Sixteen Problems on a Nanobody Against the DUF7344 Domain

The target is the DUF7344 domain-containing protein from Halovivax.

Target sequence: MPETVVDGDGSTVWRLLGEPRRHHVLRHLDDTGETTTADLSRAITEYCDGDDEQVRLALRHVDVPKLADADVLEYDPERDRIEPTPRVETLCAVLDAVDERLE

Starting nanobody, the first lead, numbered sequentially along the chain shown: QVQLVETGGGLVQPGGSLKLSCAASGSDFIIVAMGWYRQAPGKQRELVATMNFFGSINSEDSVKGRFTISRDNAKNTVYLQMNSLKPEDTAVYYCNALAVKTKPSDYWGQGTQVTVSS

Predicted complex (target, then binder):
């Protein structure tokens, strides 16, 4: 089945956005662009459960792979380089719309 | 374009029940929230109930306990189960969807009439 972050049923999007840690990842990527798992974990740890090491392990083993599989980012593990794709802006727009409606 | 198709309106006696349905269709959009608004003659359109992406529900106090919003994510469909209907619930009920294609926009159905009368 073809799938896309922007398709009408949104099931892939909802799975990606079901983890609050990934909301902070998306916001950081939207603000700063290219980054590393080390810099990313330091930037978001205060908003997450656990210390910097625990957050970095979750990013490396769970969040970054899931986001990469959905073409939200590109990950080079040898250089620890994370590069956002345009889908980051789309997902941030989704998060903004959710927040606006709850107000 | 997002298209909303509403069904389930009609005439019912006080104390009765109706179930409204609204299916969203179209391509290249992400539905962030869906819900129901209503407009009685001579009044402004008002919120009845909405449900967002995370399942959080916002509903008008006057319908709490009587109306239940639910959804079927696989069909992009939202439902409004209306129980214990009163004459003051008489209105045109509009489906609403907040959806993102490139930026967020509200989409509206054509409306369905609900009339509660003996």
């Amino acid at each position: 089945m073809p799938e896309t972050v922007v398709d009408g049923d949104g099931s892939t999007v909802w799975r990606l956005l079901g983890e609050p840690r990934r909301h902070h990842v998306l916001r950081h990527l939207d603000d700063t662009g290219e980054t590393t798992t080390a810099d990313l974990s330091r930037a978001i740890t205060e908003y997450c459960d656990g210390d910097d090491e625990q957050v970095r392990l979750a990013l490396r083993h769970v969040d970054v792979p899931k986001l990469a599989d959905a073409d939200v980012l590109e990950y080079d593990p040898e250089r620890d380089r994370i590069e956002p794709t345009p889908r980051v802006e789309t997902l941030c727009a989704v998060l903004d719309a959710v927040d606006e409606r709850l107000e | 374009q997002v298209q909303l198709v509403e069904t389930g309106g009609g005439l019912v006696q006080p104390g009765g029940s109706l179930k409204l349905s609204c299916a969203a269709s179209g391509s290249d959009f992400i539905i962030v929230a869906m819900g129901w608004y209503r407009q009685a003659p001579g009044k402004q359109r008002e919120l009845v109930a909405t449900m967002n992406f995370f399942g959080s529900i916002n509903s008008e106090d006057s319908v709490k306990g009587r109306f239940t919003i639910s959804r079927d994510n696989a069909k992009n469909t939202v439902y409004l189960q209306m129980n214990s209907l009163k004459p003051e619930d008489t209105a045109v009920y509009y489906c609403n969807a907040l959806a993102v294609k490139t930026k967020p926009s509200d989409y509206w159905g054509q409306g369905t009439q609900v009339t509660v009368s003996s």

Every structure and every binding outcome below comes from computation, not from an experiment, and should be read as a prediction.

Problem 1. The current lead has N58 in CDR2, where it makes no lasting contact with the target. The swap is N58K. Is the binder predicted to attach to the target better than before?

Solution. Yes, it is predicted to attach better, and K58 is carried forward. The new side chain makes light contact with the target's L102 and E103. A likely reason is charge: lysine is positive and E103 is negative, so a longer, charged side chain suits this edge of the target better than a neutral asparagine that reaches nothing.

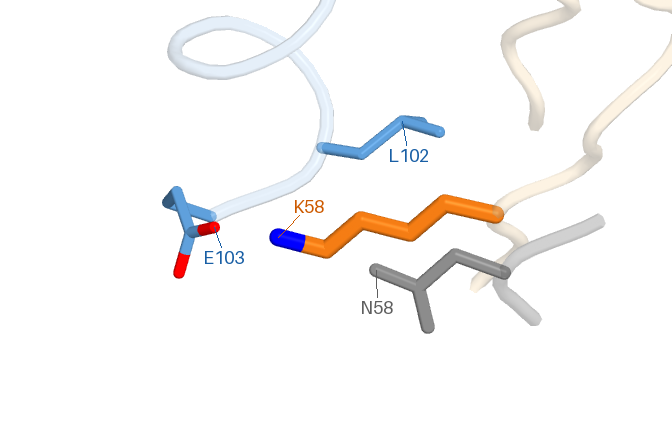
Close-up of N58K, with the old side chain in gray, the new one in orange and the target's L102 and E103 in blue. Only one of the repeated predictions is pictured each time, with dashes for its possible hydrogen bonds; the text follows the consensus of the predictions, so the two can differ.

Problem 2. Two swaps come together in F54W/L98A. In CDR2, F54 lies against the target's L17 and V98. In CDR3, L98 lies against the target's A97 and R101. Does this variant represent a predicted improvement in binding?

Solution. No, a predicted regression, and the current lead stays as it was. The model gives no trustworthy placement for the variant, so its new contacts can't be read. The L98A half removes most of a greasy side chain, and the F54W half puts a larger ring system where phenylalanine sat. Either could plausibly hurt, but this variant can't say which does.

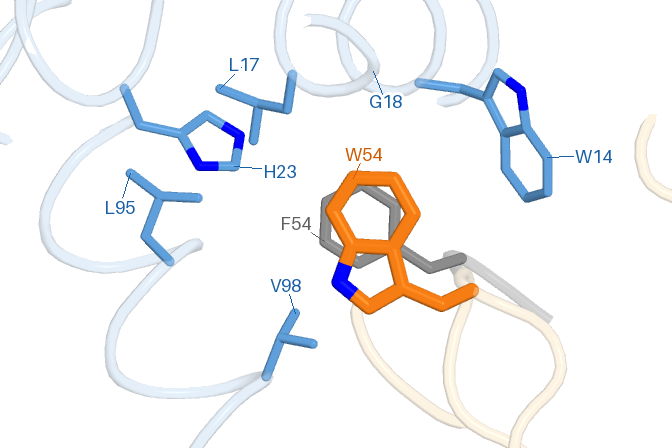
Close-up of F54W from the F54W/L98A variant, with the target's W14, L17, H23 and V98 among the residues drawn.

Problem 3. F53, also in CDR2, rests against four nonpolar target residues: V13, W14, L17 and V94. The swap is F53Y, which keeps the aromatic ring and adds a hydroxyl. Would it improve the predicted hit against the target?

Solution. No, it's a lateral change by prediction, and F53 stays. Y53 keeps its contact with the target's W14 but no longer touches V13, L17 or V94. Losing three contacts at so little predicted cost suggests that they were adding little to binding.

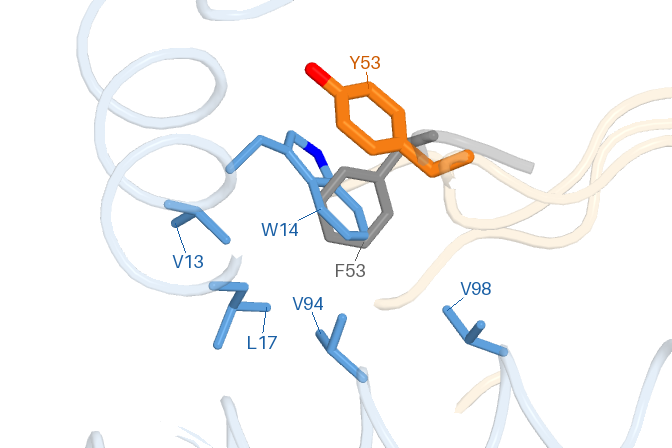
Close-up of F53Y, with the target's V13, W14, L17 and V94 among the residues drawn.

Problem 4. I31 sits in CDR1 and only grazes the target's D7. The swap is I31T, which exchanges a greasy side chain for a smaller, more polar one. What happens to predicted binding?

Solution. It likely goes down, and I31 stays. T31 has no lasting contact with the target, and the whole binder settles into a shifted pose. Some contacts appear in CDR3: K101 forms a backbone-to-backbone hydrogen bond with the target's V5, and T102 meets the target's T4. These evidently don't compensate in the model. The loss of nonpolar surface at position 31 may be part of the reason, though the shift makes this hard to pin down.

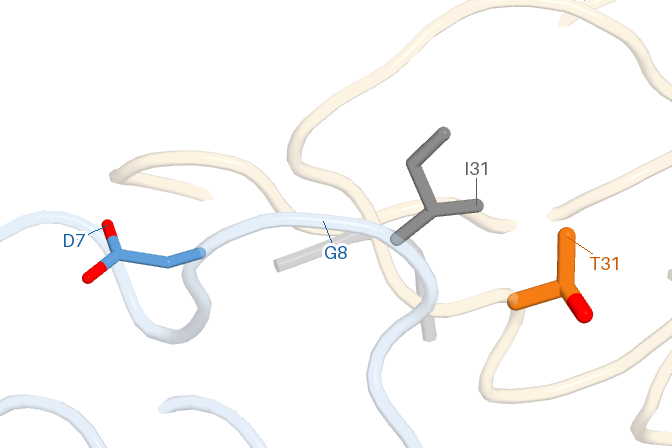
Close-up of I31T, with the target's D7 and G8 drawn.

Problem 5. T50Y/V100W places two large aromatics at once. T50, in CDR2, lightly touches the target's R101, and V100, in CDR3, lies against the target's V94. After both swaps, is the binder expected to attach better?

Solution. No, it is expected to attach less well, and both original residues stay. The model doesn't settle on a reliable pose, so there are no new contacts to interpret. Both swaps add a good deal of bulk to side chains already near the target, which may crowd the interface. Because they arrive together, the blame can't be divided.

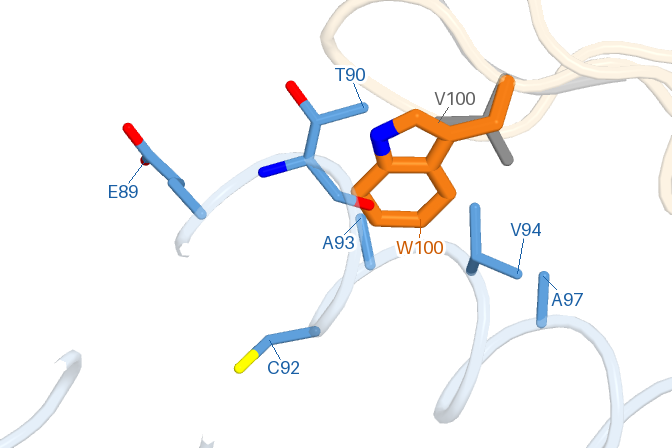
Close-up of V100W from the T50Y/V100W variant, laid onto the earlier design's pose, with the target's A93, V94 and A97 among the residues drawn.

Problem 6. Return to F53 in CDR2, which rests against the target's V13, W14, L17 and V94. The swap is now F53G, which removes the side chain altogether. Does this variant represent a predicted improvement in binding?

Solution. Yes, a predicted improvement, and G53 joins K58 in the current lead. Only a slight contact with the target's W14 remains. The contacts alone don't explain a gain, since most of them vanish. One cautious inference is that the bulky ring was not earning its place here, and that the loop does better with something small.

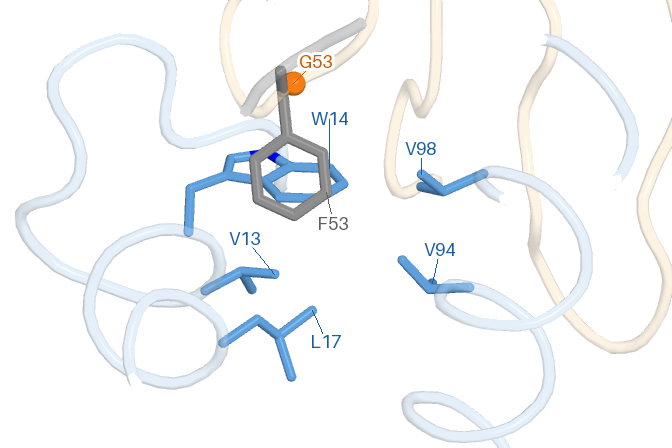
Close-up of F53G, with the target's V13, W14, L17 and V94 among the residues drawn.

Problem 7. I30V/N96S pairs a mild swap with a polar one. I30, in CDR1, lies against the target's V5, V13 and V94. N96, in CDR3, hydrogen-bonds to the target's R101. Would this variant improve the predicted hit?

Solution. No, a predicted setback, and both original residues stay. V30 keeps all three of its neighbors. S96, by contrast, has no lasting contact with the target, so the hydrogen bond to R101 is gone, and nearby L98 also loses its contact with the target's A97. The contacts point toward N96S, since serine is shorter than asparagine, but the two swaps were not separated.

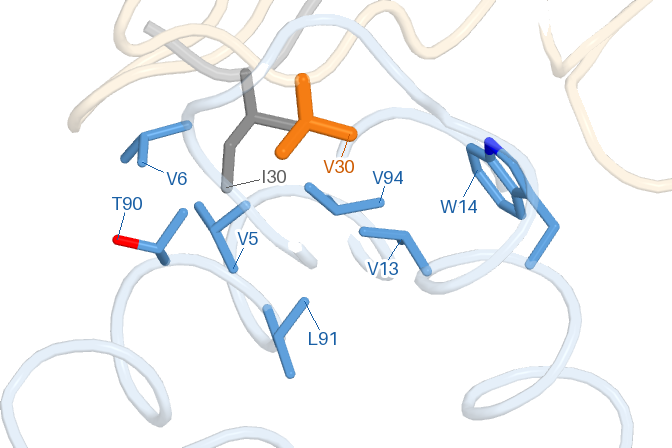
Close-up of I30V from the I30V/N96S variant, with the target's V5, V13 and V94 among the residues drawn.

Problem 8. T50R/F54W changes two CDR2 positions. T50 lightly touches the target's R101, while F54 lies against the target's W14, L17 and V98. What happens to predicted binding?

Solution. It likely goes down, and by a large margin, so the current lead is unchanged. W54 actually gains contacts: it reaches the target's H23 and hydrogen-bonds to the backbone of W14. But R50 brings a positive charge close to the target's R101, also positive, and CDR3 loses both N96's hydrogen bond to R101 and L98's contact with A97. Repulsion between like charges is a reasonable suspect, although W54 came along with it.

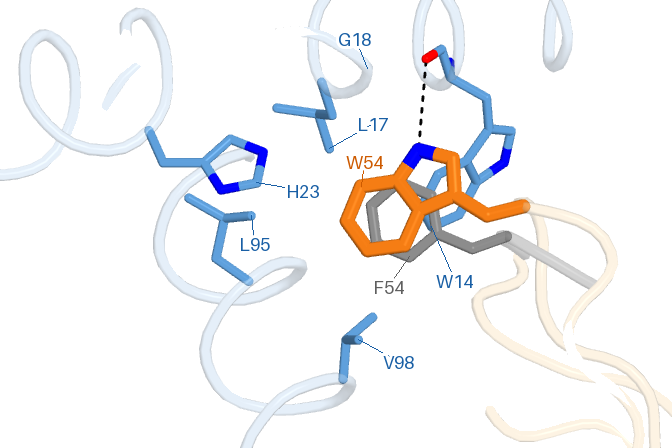
Close-up of F54W from the T50R/F54W variant, with the target's W14, L17, H23 and V98 among the residues drawn.

Problem 9. S27G/G53V touches two loops. S27, in CDR1, has no lasting contact with the target, and G53, in CDR2, only brushes the target's W14. After these swaps, is the binder predicted to attach better?

Solution. No, it is predicted to attach much less well, and S27 and G53 stay. Yet contacts increase: G27 grazes the target's T4, V53 rests against W14, and N52 gains V98. The contacts therefore don't explain the drop, and the pair can't be split. It is a useful warning that more touching is not the same as better predicted binding.

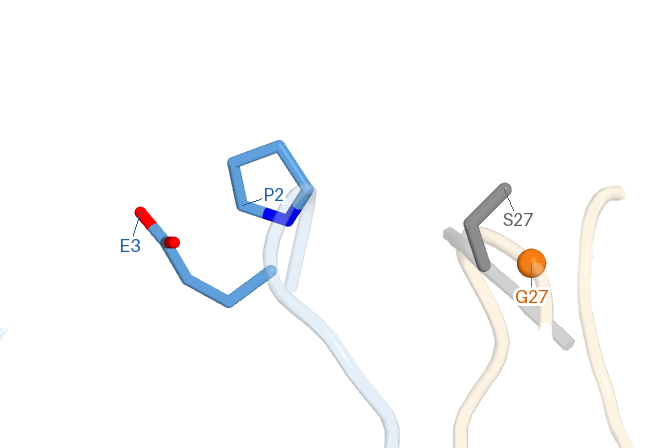
Close-up of S27G from the S27G/G53V variant, with the target's P2 and E3 drawn.

Problem 10. V32, in CDR1, lies against the target's V94, A97 and V98. The swap is V32L, which is still nonpolar but slightly larger. Does it represent a predicted improvement in binding?

Solution. No, a large predicted regression, and V32 stays. The model offers no dependable pose, so the new contacts are unknown. Since greasiness is preserved, size and shape are the likelier problem: the space beside this helix may suit valine closely and leave little room for more.

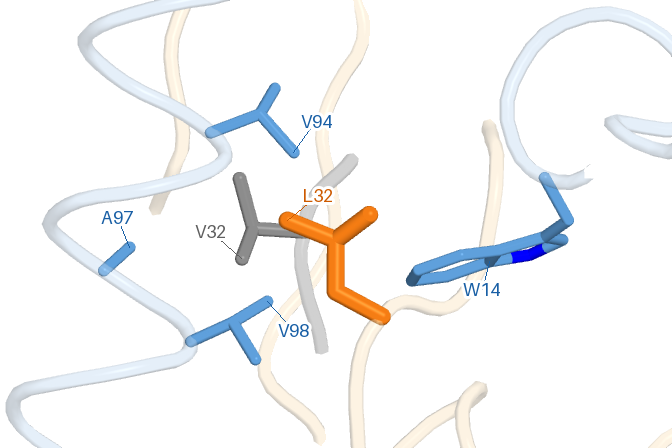
Close-up of V32L, with the target's W14, V94, A97 and V98 drawn.

Problem 11. V100, in CDR3, lies against the target's A93 and V94. The swap is V100R, from a compact nonpolar side chain to a long, positively charged one. Would it improve the predicted hit?

Solution. No, a severe predicted setback, and V100 stays. R100 keeps A93 but loses V94. Elsewhere, N52 gains the target's V98 and F54 gains H23 and L95, while V32 loses V94 and L98 loses A97. The likely reason is polarity: a charged side chain is poorly matched to a nonpolar patch of alanine and valine.

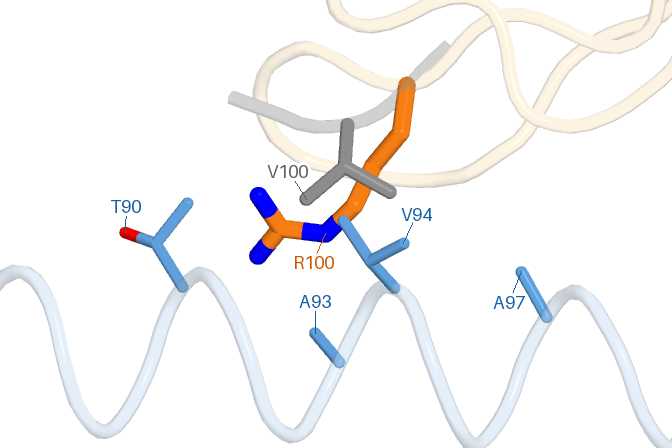
Close-up of V100R, with the target's T90, A93, V94 and A97 drawn.

Problem 12. G53, in CDR2, has only a slight contact with the target's W14. The swap is G53N, which adds a small polar side chain. What happens to predicted binding?

Solution. It likely goes down, and G53 stays. N53 rests more firmly against W14, I30 also reaches W14, and S56 gains the target's L102. Once again the added contacts don't account for the result. A tentative reading is that a polar amide gains little beside tryptophan's largely nonpolar surface.

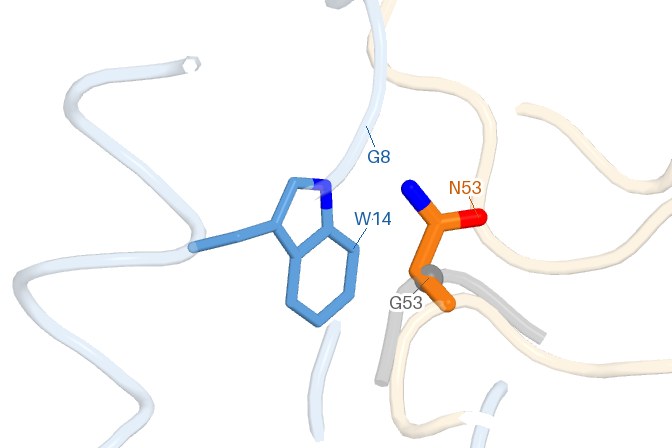
Close-up of G53N, with the target's G8 and W14 drawn.

Problem 13. L98, in CDR3, lies against the target's A97 and R101. The swap is L98P. Is the binder expected to attach better afterward?

Solution. No, it is expected to attach far less well, and L98 stays. The model finds no pose it can stand behind, so the new contacts can't be described. Proline is a rigid residue that restricts the backbone, and it is smaller than leucine, so it may both disturb the loop and give up nonpolar surface.

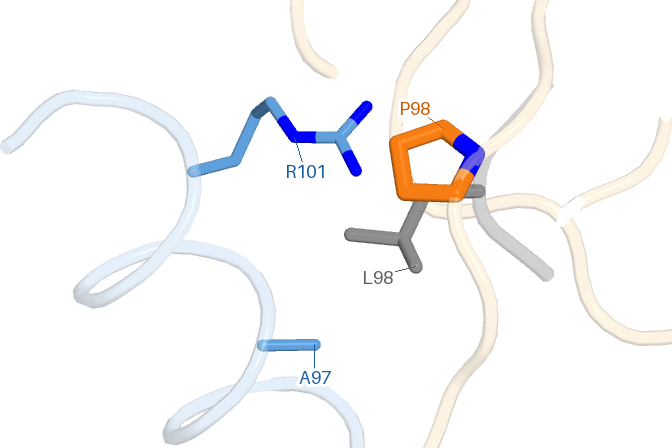
Close-up of L98P, laid onto the earlier design's pose, with the target's A97 and R101 drawn.

Problem 14. F54, in CDR2, lies against the target's W14, L17 and V98. The swap is F54Y, which adds a single hydroxyl to the ring. Does it represent a predicted improvement in binding?

Solution. No; predicted binding is neither better nor worse, and F54 stays. Y54 keeps all three contacts and adds hydrogen bonds to the target's H23 and to the backbone of L17, while N52 gains V98. That these bonds bring no predicted gain may reflect the cost of burying a polar group among nonpolar neighbors.

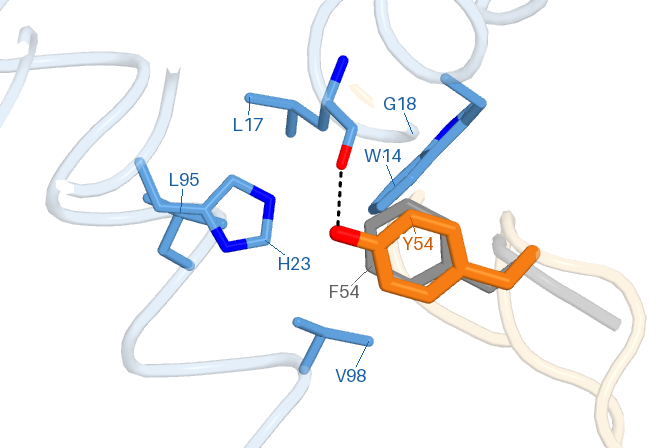
Close-up of F54Y, with the target's W14, L17, H23 and V98 among the residues drawn.

Problem 15. At the same position, F54 still lies against the target's W14, L17 and V98. The swap is F54W, this time on its own. Would it improve the predicted hit?

Solution. No, a large predicted setback, and F54 stays. W54 keeps W14 and L17 and picks up H23, but loses V98. Both residues are aromatic, so the likely difference is size: tryptophan seems too large for this site.

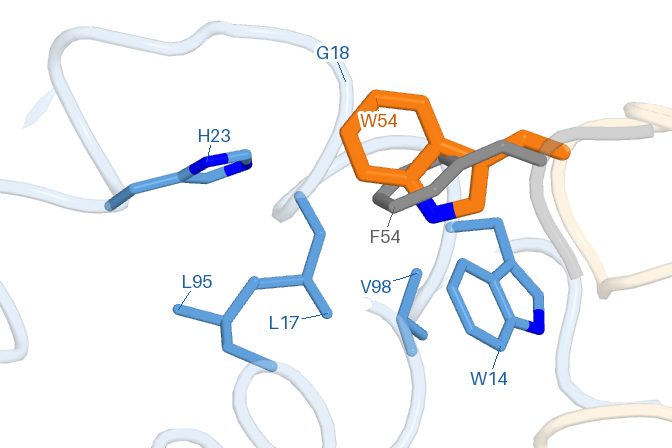
Close-up of F54W as a single swap, with the target's W14, L17, H23 and V98 among the residues drawn.

Problem 16. N52T/S56V changes two polar CDR2 residues. N52 lightly touches the target's V98 and L102, and S56 lightly touches L102. What happens to predicted binding?

Solution. It likely goes up, and by a large margin, so T52 and V56 are carried forward. T52 now rests firmly against V98 and L102, and V56 against L102. Around them, I31 gains the target's V5, T50 gains R101 and F54 gains L95. The likely reason is that less polar side chains suit the greasy surface of V98 and L102. The two swaps were made together, so their shares are unknown.

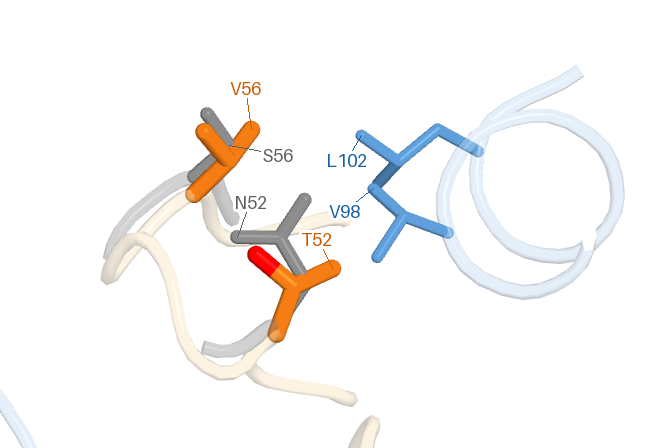
Close-up of N52T/S56V, with the target's V98 and L102 drawn.

This last variant is the overall best, predicted to bind far better than the starting nanobody. It differs from the start by N52T, F53G, S56V and N58K.

Final design: QVQLVETGGGLVQPGGSLKLSCAASGSDFIIVAMGWYRQAPGKQRELVATMTGFGVIKSEDSVKGRFTISRDNAKNTVYLQMNSLKPEDTAVYYCNALAVKTKPSDYWGQGTQVTVSS

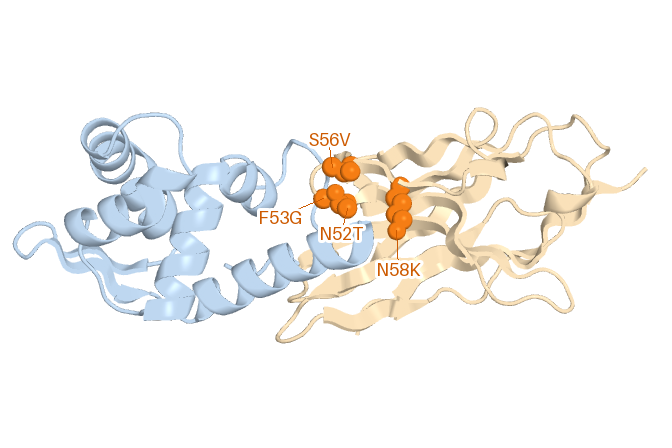
The whole final complex, with the target in pale blue, the binder in pale orange and the side chains that differ from the start as orange spheres.

What does this target want from a binder? The predictions favor compact nonpolar side chains against its helices. In CDR1, I30 meets V6, V13 and V94, and V32 meets V94, A97 and V98; enlarging V32 even to leucine is predicted to be costly. I31 is also best kept nonpolar. In CDR3, V100 and L98 fill the same role. Arginine at 100 and proline at 98 are both strongly disfavored, while tryptophan at 100 and alanine at 98 fared poorly only in pairs.

Position 54 wants a phenylalanine-sized ring. Tyrosine is tolerated, but tryptophan is disfavored, alone as well as in pairs. Its neighbor, position 53, is best left as glycine: asparagine is predicted to be worse, and valine did badly alongside another swap. Threonine at 52 and valine at 56 are favored as a pair against V98 and L102.

The end of the target's last helix calls for attention to charge. Lysine at 58 is favored, and in the final model it hydrogen-bonds to the backbone of E103. Near R101, the predictions favor keeping N96, which hydrogen-bonds to it, and D106, which forms a salt bridge with it and was never varied. Adding positive charge at position 50 looks unwise, though arginine was tried there only together with F54W. Above all, contacts shouldn't simply be counted: several variants gained them and were still predicted to bind less well.